Target, an FABP-like protein from bees (Anthophila), possibly one domain of a longer chain: MVQFEGKFQFVSQNNFEEFAKVLGDQNLVNTVLQPRPSFELSKNGDEWTFTSSSGDNTYTKTFKMNVPFEETLPSLPDRKFQTVTSIEGNTFKTETQVNDSLKVTRLYEFSDNELLVHISTNKSDVKATRVYKRV

Starting binder, a nanobody: DVQLQESGGGLVQAGGSLRLSCAASGSISSFNSMGWWRQAPGKEREFVARIISGDYPSLADSVKGRFTISIDSAENTLALQMNRLKPEDTAVYYCFALKNRYYWGQGTQVTVSS

The two are predicted to dock like this:
Amino acid sequence: MVQFEGKFQFVSQNNFEEFAKVLGDQNLVNTVLQPRPSFELSKNGDEWTFTSSSGDNTYTKTFKMNVPFEETLPSLPDRKFQTVTSIEGNTFKTETQVNDSLKVTRLYEFSDNELLVHISTNKSDVKATRVYKRV
Amino acid sequence: DVQLQESGGGLVQAGGSLRLSCAASGSISSFNSMGWWRQAPGKEREFVARIISGDYPSLADSVKGRFTISIDSAENTLALQMNRLKPEDTAVYYCFALKNRYYWGQGTQVTVSS
């Protein structure tokens, strides 16, 4: 099986400007267009920790597979989103309820040297992808 | 449901080439990615190569420079060109497509004799 834990550095992204048009929320659009430059994913028991850094700022969140939690975004600390993550093969699937009608899905495609994050919504067939390399 | 069918496997001597194909039921443009994993006897399945719609290929270090992955949109197929094959490349090669989940083909045997 592929290793899920590791440190990841942003490489590129594709189609995020088209994807952002679907969101309809200007603050969320601004957040989505700015990728995190790096992050670390680690596990202790059944608890996963996501840690991202931008300059001197560090953001940490903790979750368990298949357990809903309130996710925050560093640039939108006052907004909370119901989020759940599951494992399917070599993929994390994260579903976030943005509002009553809008759900965002992030598919984390793990391989030996890369992590691809495919992002989609229930409102459109538009997809976007962020590419990270394992460091 | 996505159905995938591999073809092009076989026996080849070291240094030789093979081209694998994977036919998909449904438009390849609807997938987040397609690619290949392989499994040698007694080993875990390992990543070989992937390509996302929009022409971003990625290959495992062990095959870089020797393998090329591509999509033929007109034929709705994925291809893996394997050059300078080594005995260590001997495995069953599985095509995958990632849409809302992984879909897998049944695999095609590649055997590289020394």
């Amino acid at each position: 099986m592929v290793q899920f834990e590791g440190k990841f550095q942003f490489v590129s992204q594709n189609n995020f400007e088209e994807f952002a048009k679907v969101l309809g929320d200007q603050n969320l659009v601004n957040t989505v267009l700015q990728p995190r430059p790096s992050f670390e994913l680690s596990k202790n028991g059944d608890e996963w920790t996501f840690t991202s850094s931008s300059g001197d700022n560090t953001y940490t969140k903790t979750f368990k597979m298949n357990v809903p939690f309130e996710e925050t975004l560093p640039s939108l600390p006052d907004r909370k989103f119901q989020t759940v993550t599951s494992i399917e093969g070599n993929t994390f699937k994260t579903e976030t309820q943005v509002n009553d009608s809008l759900k965002v899905t992030r598919l984390y495609e793990f391989s030996d040297n890369e992590l691809l994050v495919h992002i989609s919504t229930n409102k459109s067939d538009v997809k976007a992808t962020r590419v990270y390399k394992r460091v | 449901d996505v159905q995938l069918q591999e073809s092009g496997g076989g026996l080849v001597q070291a240094g030789g080439s093979l081209r694998l194909s994977c036919a998909a039921s449904g438009s390849i443009s609807s997938f987040n990615s397609m690619g290949w994993w392989r499994q040698a006897p007694g080993k875990e399945r390992e990543f070989v190569a992937r390509i996302i719609s929009g022409d971003y290929p990625s290959l495992a270090d062990s095959v870089k420079g020797r393998f090329t992955i591509s999509i033929d949109s007109a034929e709705n197929t994925l291809a893996l060109q394997m050059n300078r094959l080594k005995p260590e490349d001997t495995a069953v090669y599985y095509c995958f497509a990632l849409k809302n989940r992984y879909y897998w083909g049944q695999g095609t045997q590649v055997t590289v004799s020394s």

Residues are numbered sequentially along each chain, not by an antibody scheme. Every structure and binding effect described here is a computational prediction, not a measurement.

The site spans several of the target's strands and nearby loops. It combines the acidic Glu109 and Glu114 with a patch formed by Leu107, Leu116, His118, Thr129 and Val131. Glu88, Asn90, Thr91, Lys93, Lys127 and the N-terminus lie around them.

In the starting nanobody, Arg50 of CDR2 forms salt bridges with both central glutamates. Binder Ser33 hydrogen bonds to Glu109, while Tyr56 and Ser58 do so to Glu114. From CDR3, Leu98 rests against target Glu109 and Tyr102 against Asn90. Framework residues Trp37, Glu44, Phe47 and Asp61 also reach the target. All mutations are in the binder, and each variant is made from and compared with the parent, the best design so far.

The variant carrying serine 33 to aspartate is predicted to bind much more loosely. In the parent, this CDR1 serine hydrogen bonds to target Glu109. The variant has no reliable pose, so its contacts are unknown, but a carboxylate here would probably repel the glutamate and could not replace the hydroxyl as a donor. The starting design remains the parent.

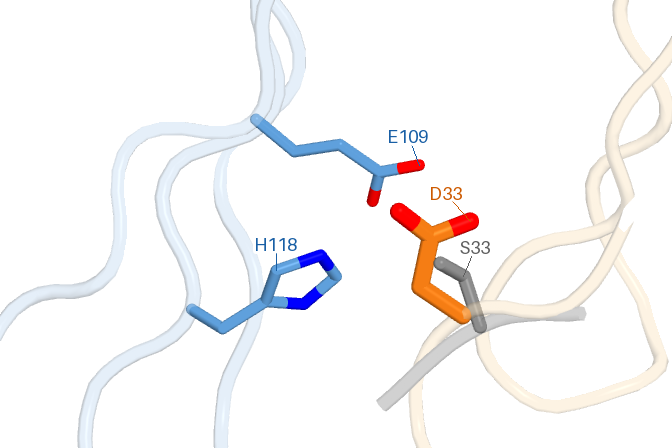
Serine 33 to aspartate, laid onto the parent's pose near Glu109 and His118, with the old side chain gray, the new one orange and target residues blue. Throughout, dashed lines are the polar contacts of just the one model drawn; the text counts only contacts that most of the models share.

With serine 53 to phenylalanine and tyrosine 56 to tryptophan, both in CDR2, predicted binding is worse than the parent's. Ser53 only grazes target Asn14, whereas Tyr56 hydrogen bonds to Glu114 and lies against Val131. The model cannot place the variant with confidence. Losing the tyrosine hydroxyl or adding bulk at either position could be responsible, and neither mutation is kept.

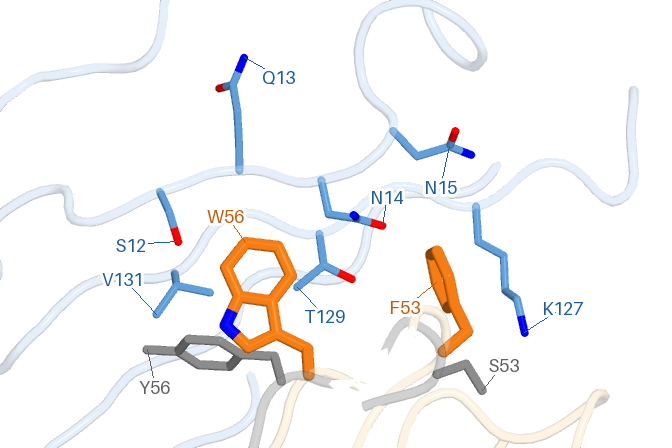
Serine 53 to phenylalanine and tyrosine 56 to tryptophan, with target residues including Asn14, Thr129 and Val131.

As a result of asparagine 32 to aspartate, predicted affinity is lost. Asn32, in CDR1, sits against target His118 and Lys127. A negative charge near a lysine might seem attractive, but no dependable pose emerges. The position may prefer a neutral amide, perhaps because partly burying a carboxylate is costly. The parent stands.

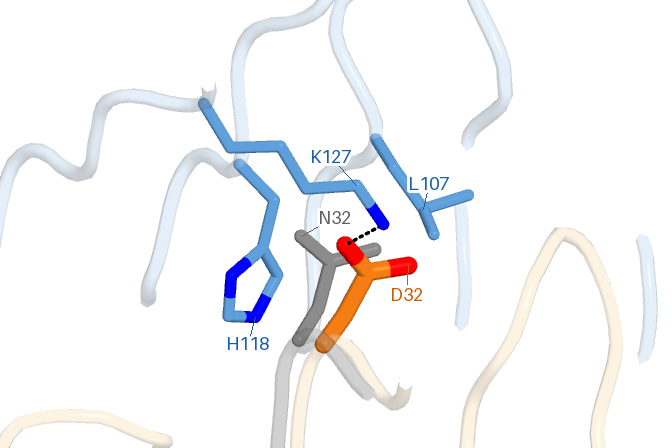
Asparagine 32 to aspartate, with target Leu107, His118 and Lys127.

After serine 33 to threonine, the binder is expected to show a large loss in affinity, and its pose is uncertain. Threonine retains a hydroxyl that could in principle reach target Glu109, so charge alone cannot account for this position's sensitivity. The added methyl may crowd a tight space or turn the hydroxyl away. Ser33 stays.

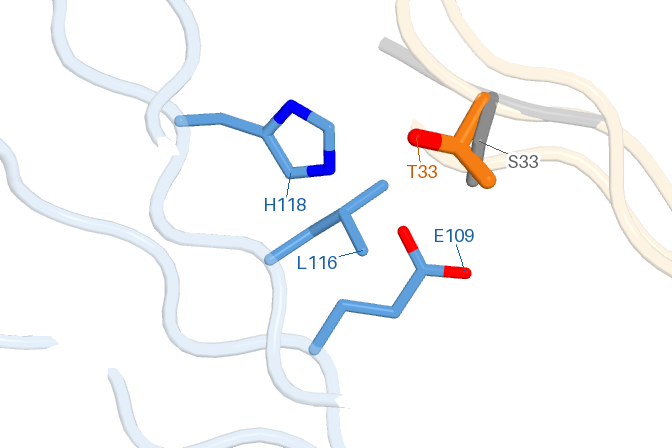
Serine 33 to threonine, laid onto the parent's pose beside target Glu109, Leu116 and His118.

The model says isoleucine 52 to arginine greatly weakens the interface. In the parent, this CDR2 residue packs against target Leu116 and Thr129. No convincing placement is found for the variant. A long, charged side chain probably suits this largely nonpolar spot poorly, even with glutamates elsewhere in the site. The mutation is dropped.

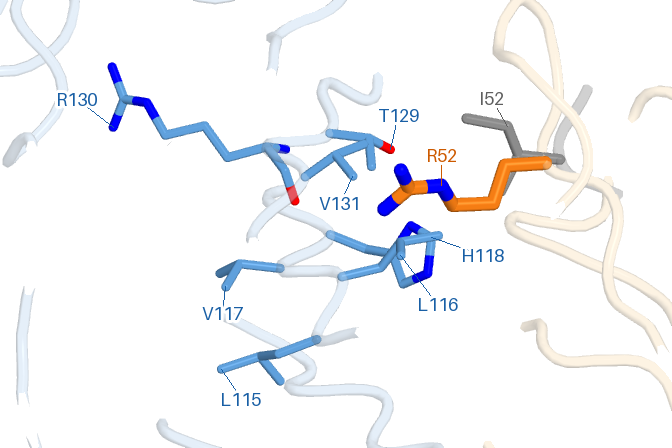
Isoleucine 52 to arginine, laid onto the parent's pose, with target residues including Leu116, His118, Thr129 and Val131.

Our model estimates that arginine 50 to leucine, with phenylalanine 96 to tyrosine, sharply diminishes binding. Besides its salt bridges to target Glu109 and Glu114, Arg50 hydrogen bonds to Ser111 and lies along Leu116. Phe96, in CDR3, only brushes Glu109. The variant's pose is unresolved. Leucine cannot supply the arginine's polar interactions, which makes it the likelier cause, though the pair does not isolate it. Both are discarded.

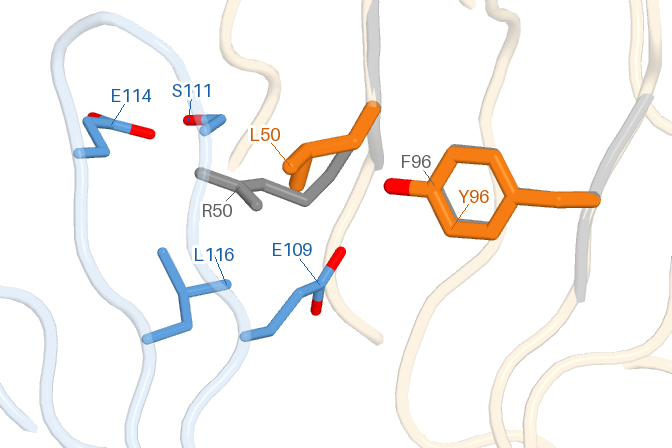
Arginine 50 to leucine and phenylalanine 96 to tyrosine, laid onto the parent's pose near target Glu109, Ser111, Glu114 and Leu116.

The sequence containing proline 57 to threonine and asparagine 100 to aspartate is predicted to bind much more tightly. Position 57, in CDR2, has no lasting target contact before or after. In CDR3, Asn100 skims target Glu88, Lys93 and Leu107, and Asp100 skims just the latter two. Binder Leu98 gains packing against Thr91. These small shifts do not explain so large a gain. The aspartate may benefit from the charge of Lys93, or removing proline may relax CDR2. This variant becomes the parent.

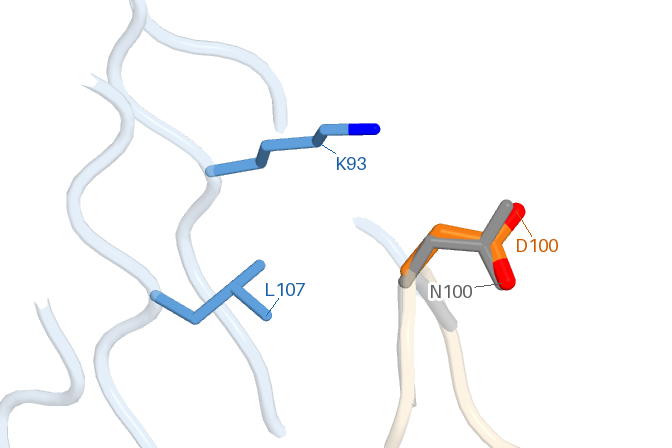
Asparagine 100 to aspartate, with target Lys93 and Leu107.

Modelled binding after serine 58 to aspartate and leucine 98 to serine is far worse than that of the new parent. Ser58 hydrogen bonds to target Glu114, and Leu98 covers Thr91, Leu107 and Glu109. The variant cannot be positioned reliably. Either mutation could do harm, since aspartate brings like charges together and serine removes nonpolar packing. The parent is unchanged.

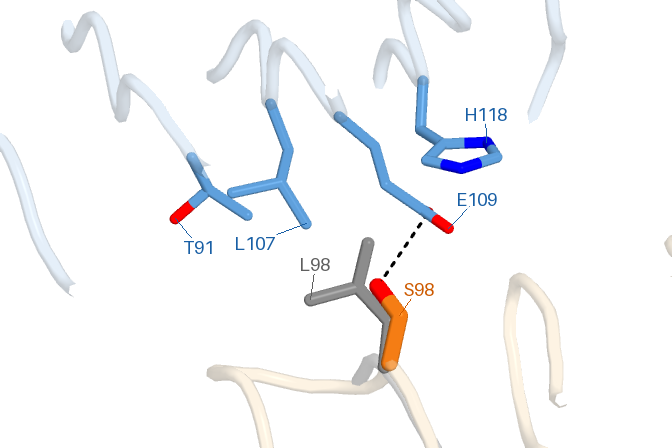
Leucine 98 to serine, with target Thr91, Leu107, Glu109 and His118.

Asparagine 32 to threonine costs a great deal of predicted affinity. Thr32 still meets target His118 but no longer packs against Lys127, which instead forms a hydrogen bond with the backbone of binder Ser30. Farther away, binder Trp37 loses target Val2 and Leu98 loses Thr91. The shorter, branched side chain may shift how the whole nanobody sits. Asn32 is retained.

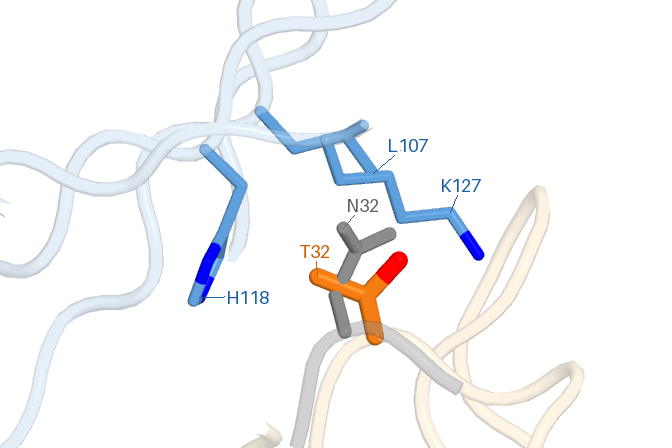
Asparagine 32 to threonine, with target Leu107, His118 and Lys127.

After arginine 50 to lysine and serine 58 to aspartate, the binder is expected to fall far below the parent in affinity. No trustworthy pose shows what becomes of their contacts with target Glu109 and Glu114. Lysine keeps the charge but lacks the broad guanidinium group suited to spanning both glutamates. However, Asp58 may again repel Glu114, so the loss cannot be assigned to lysine alone. Neither is carried forward.

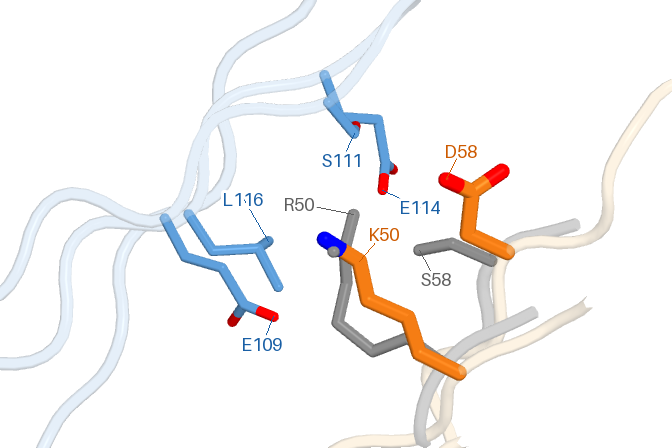
Arginine 50 to lysine and serine 58 to aspartate, with target Glu109, Ser111, Glu114 and Leu116.

In the model, serine 30 to tyrosine with phenylalanine 96 to lysine markedly weakens the interface. Tyr30, in CDR1, only grazes target Lys127, as serine does, and Lys96 forms no steady contact despite the nearby Glu109. Binder Tyr102 gains a hydrogen bond and packing with Glu109, and Tyr56 gains packing with Glu114. Meanwhile, binder Trp37, Phe47 and Arg50 lose their packing against Val2, Ser111 and Glu109, respectively. The rearrangement appears to cost more than it returns, and the parent stays.

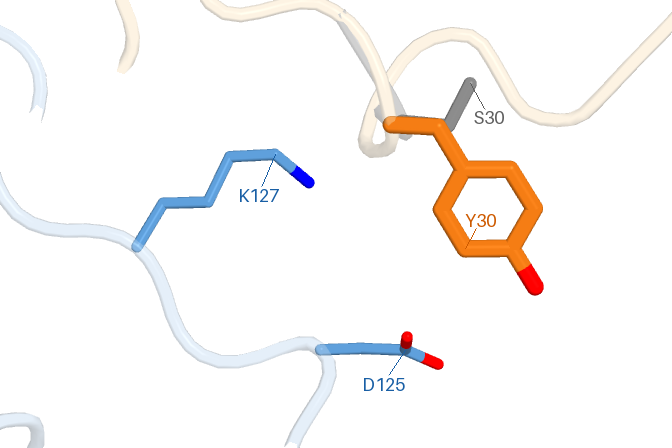
Serine 30 to tyrosine, with target Asp125 and Lys127.

We estimate computationally that serine 30 to tyrosine, now with serine 33 to lysine, greatly diminishes binding. The variant has no well-defined pose. Lysine could in principle pair with target Glu109, but it may be too large for the space Ser33 occupies, consistent with the threonine result. Tyr30 may also contribute. Both are set aside.

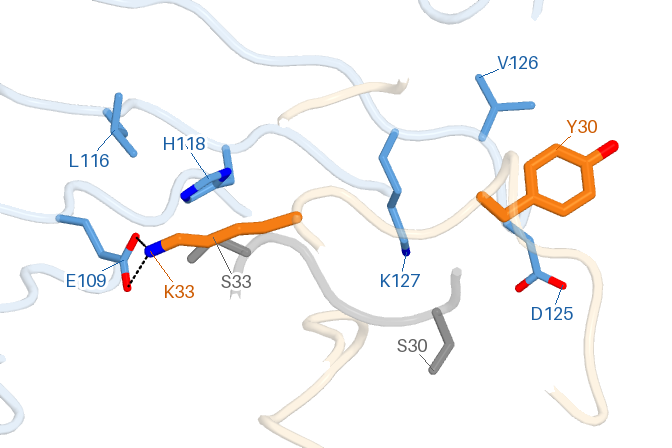
Serine 33 to lysine and serine 30 to tyrosine, with target residues including Glu109, His118 and Lys127.

The variant with asparagine 32 to tyrosine and tyrosine 56 to phenylalanine is predicted to bind more loosely. Tyr32 keeps contact with target His118 and Lys127, extends to Leu107 and Ser120, and hydrogen bonds to that serine. Phe56 stays against Val131 but has no hydroxyl for Glu114. That lost bond may outweigh the added contacts, or Tyr32 may itself be unfavorable. The parent is kept.

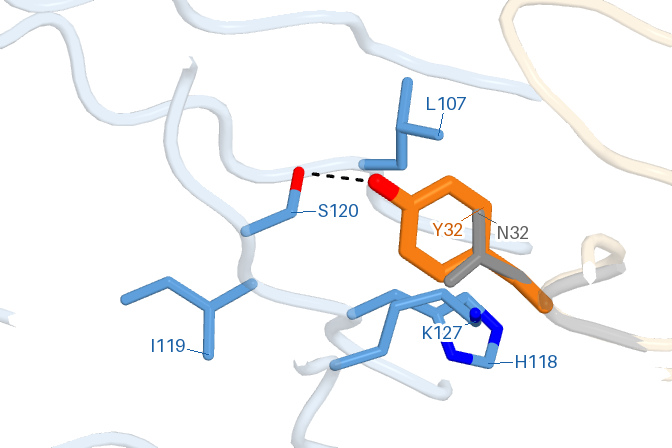
Asparagine 32 to tyrosine, with target residues including Leu107, His118, Ser120 and Lys127.

Predicted binding after isoleucine 52 to valine and lysine 99 to leucine is better than the parent's. Position 52 trades packing on target Leu116 and Thr129 for His118, and binder Tyr56 gains packing against Glu114. In CDR3, Lys99 brushes target Leu107, while Leu99 brushes both Leu107 and Lys127. The smaller valine may let CDR2 settle, and leucine removes a positive charge near Lys127, but their contributions cannot be separated. Both pass into the new parent.

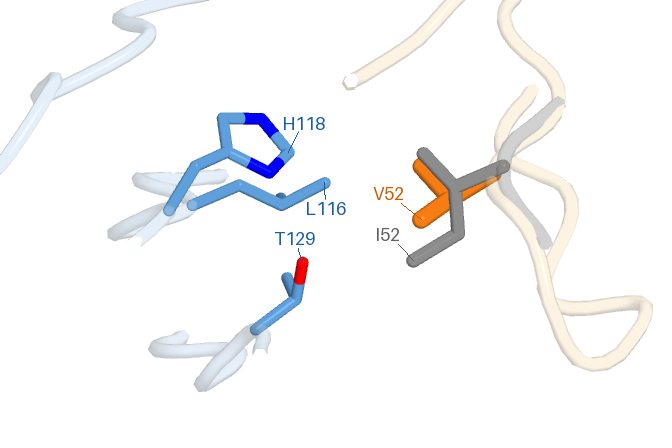
Isoleucine 52 to valine, with target Leu116, His118 and Thr129.

As a result of tyrosine 102 to glutamate, predicted affinity is gained. Tyr102 lies against target Asn90 and Thr91. Glu102 packs along Glu88, Gly89 and Thr91 and hydrogen bonds to the backbone of Asn90 and Thr91 and to the Thr91 side chain, while its own backbone bonds to Glu88. Next door, binder Arg101 gains a salt bridge to Glu88, and the Asp100 backbone bonds to Lys93. Binder Trp37 exchanges Asn90 for Ser111, and Asp61 loses its hydrogen bond to Asn113. The carboxylate probably suits the donors offered by this target turn and anchors CDR3. The mutation is kept.

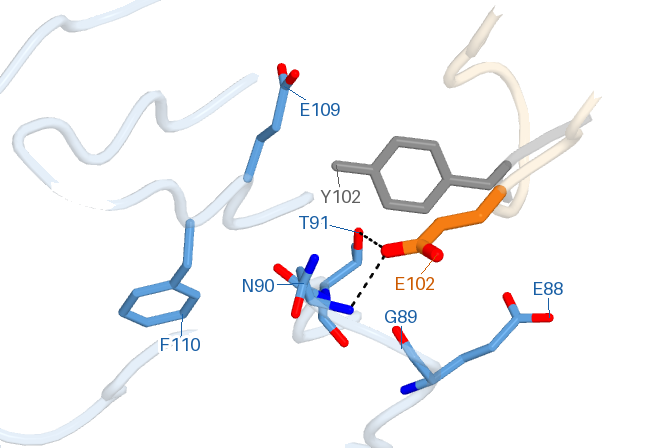
Tyrosine 102 to glutamate, with target residues including Glu88, Gly89, Asn90 and Thr91.

This variant is the best overall. It carries Val52, Thr57, Leu99, Asp100 and Glu102, has a confidently modelled interface, and is predicted to bind far better than the start.

Final binder: DVQLQESGGGLVQAGGSLRLSCAASGSISSFNSMGWWRQAPGKEREFVARIVSGDYTSLADSVKGRFTISIDSAENTLALQMNRLKPEDTAVYYCFALLDREYWGQGTQVTVSS

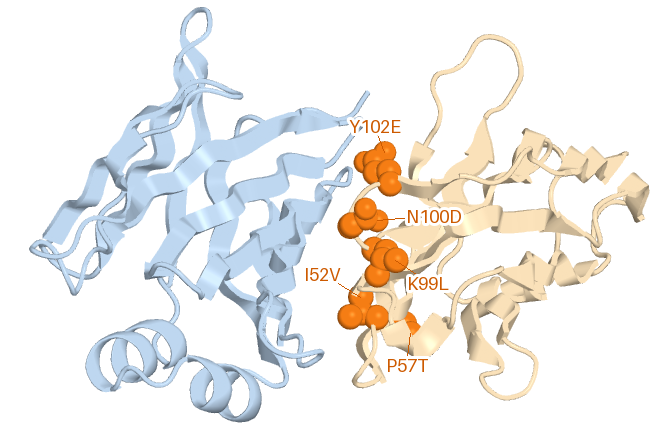
The final complex, with the target pale blue, the binder pale orange and the side chains that differ from the start as orange spheres.

For this target, the predictions favor meeting Glu109 and Glu114 with the binder's Arg50, supported by hydroxyls from Ser33, Tyr56 and Ser58. The evidence is firmest for the small serine at 33, since the other three change only in paired mutations. Beside this polar center, they favor Asn32 against target His118 and Lys127, a compact nonpolar residue at 52 against His118 and Thr129, and Leu98 over Leu107. Binder Trp37, Glu44 and Phe47 hold the target's N-terminus and Ser111 in the final model, but are never varied.

Predicted affinity also benefits from glutamate at 102 facing the target turn from Glu88 to Thr91, with binder Arg101 pairing with Glu88. Thr57 with Asp100, and Val52 with Leu99, are supported only as pairs. The predictions argue against acids or extra bulk at 33, aspartate or threonine at 32, and arginine at 52, and less directly against an acid at 58. A complementary charge or an added contact is no assurance of better predicted binding, particularly when it comes at the expense of existing interactions.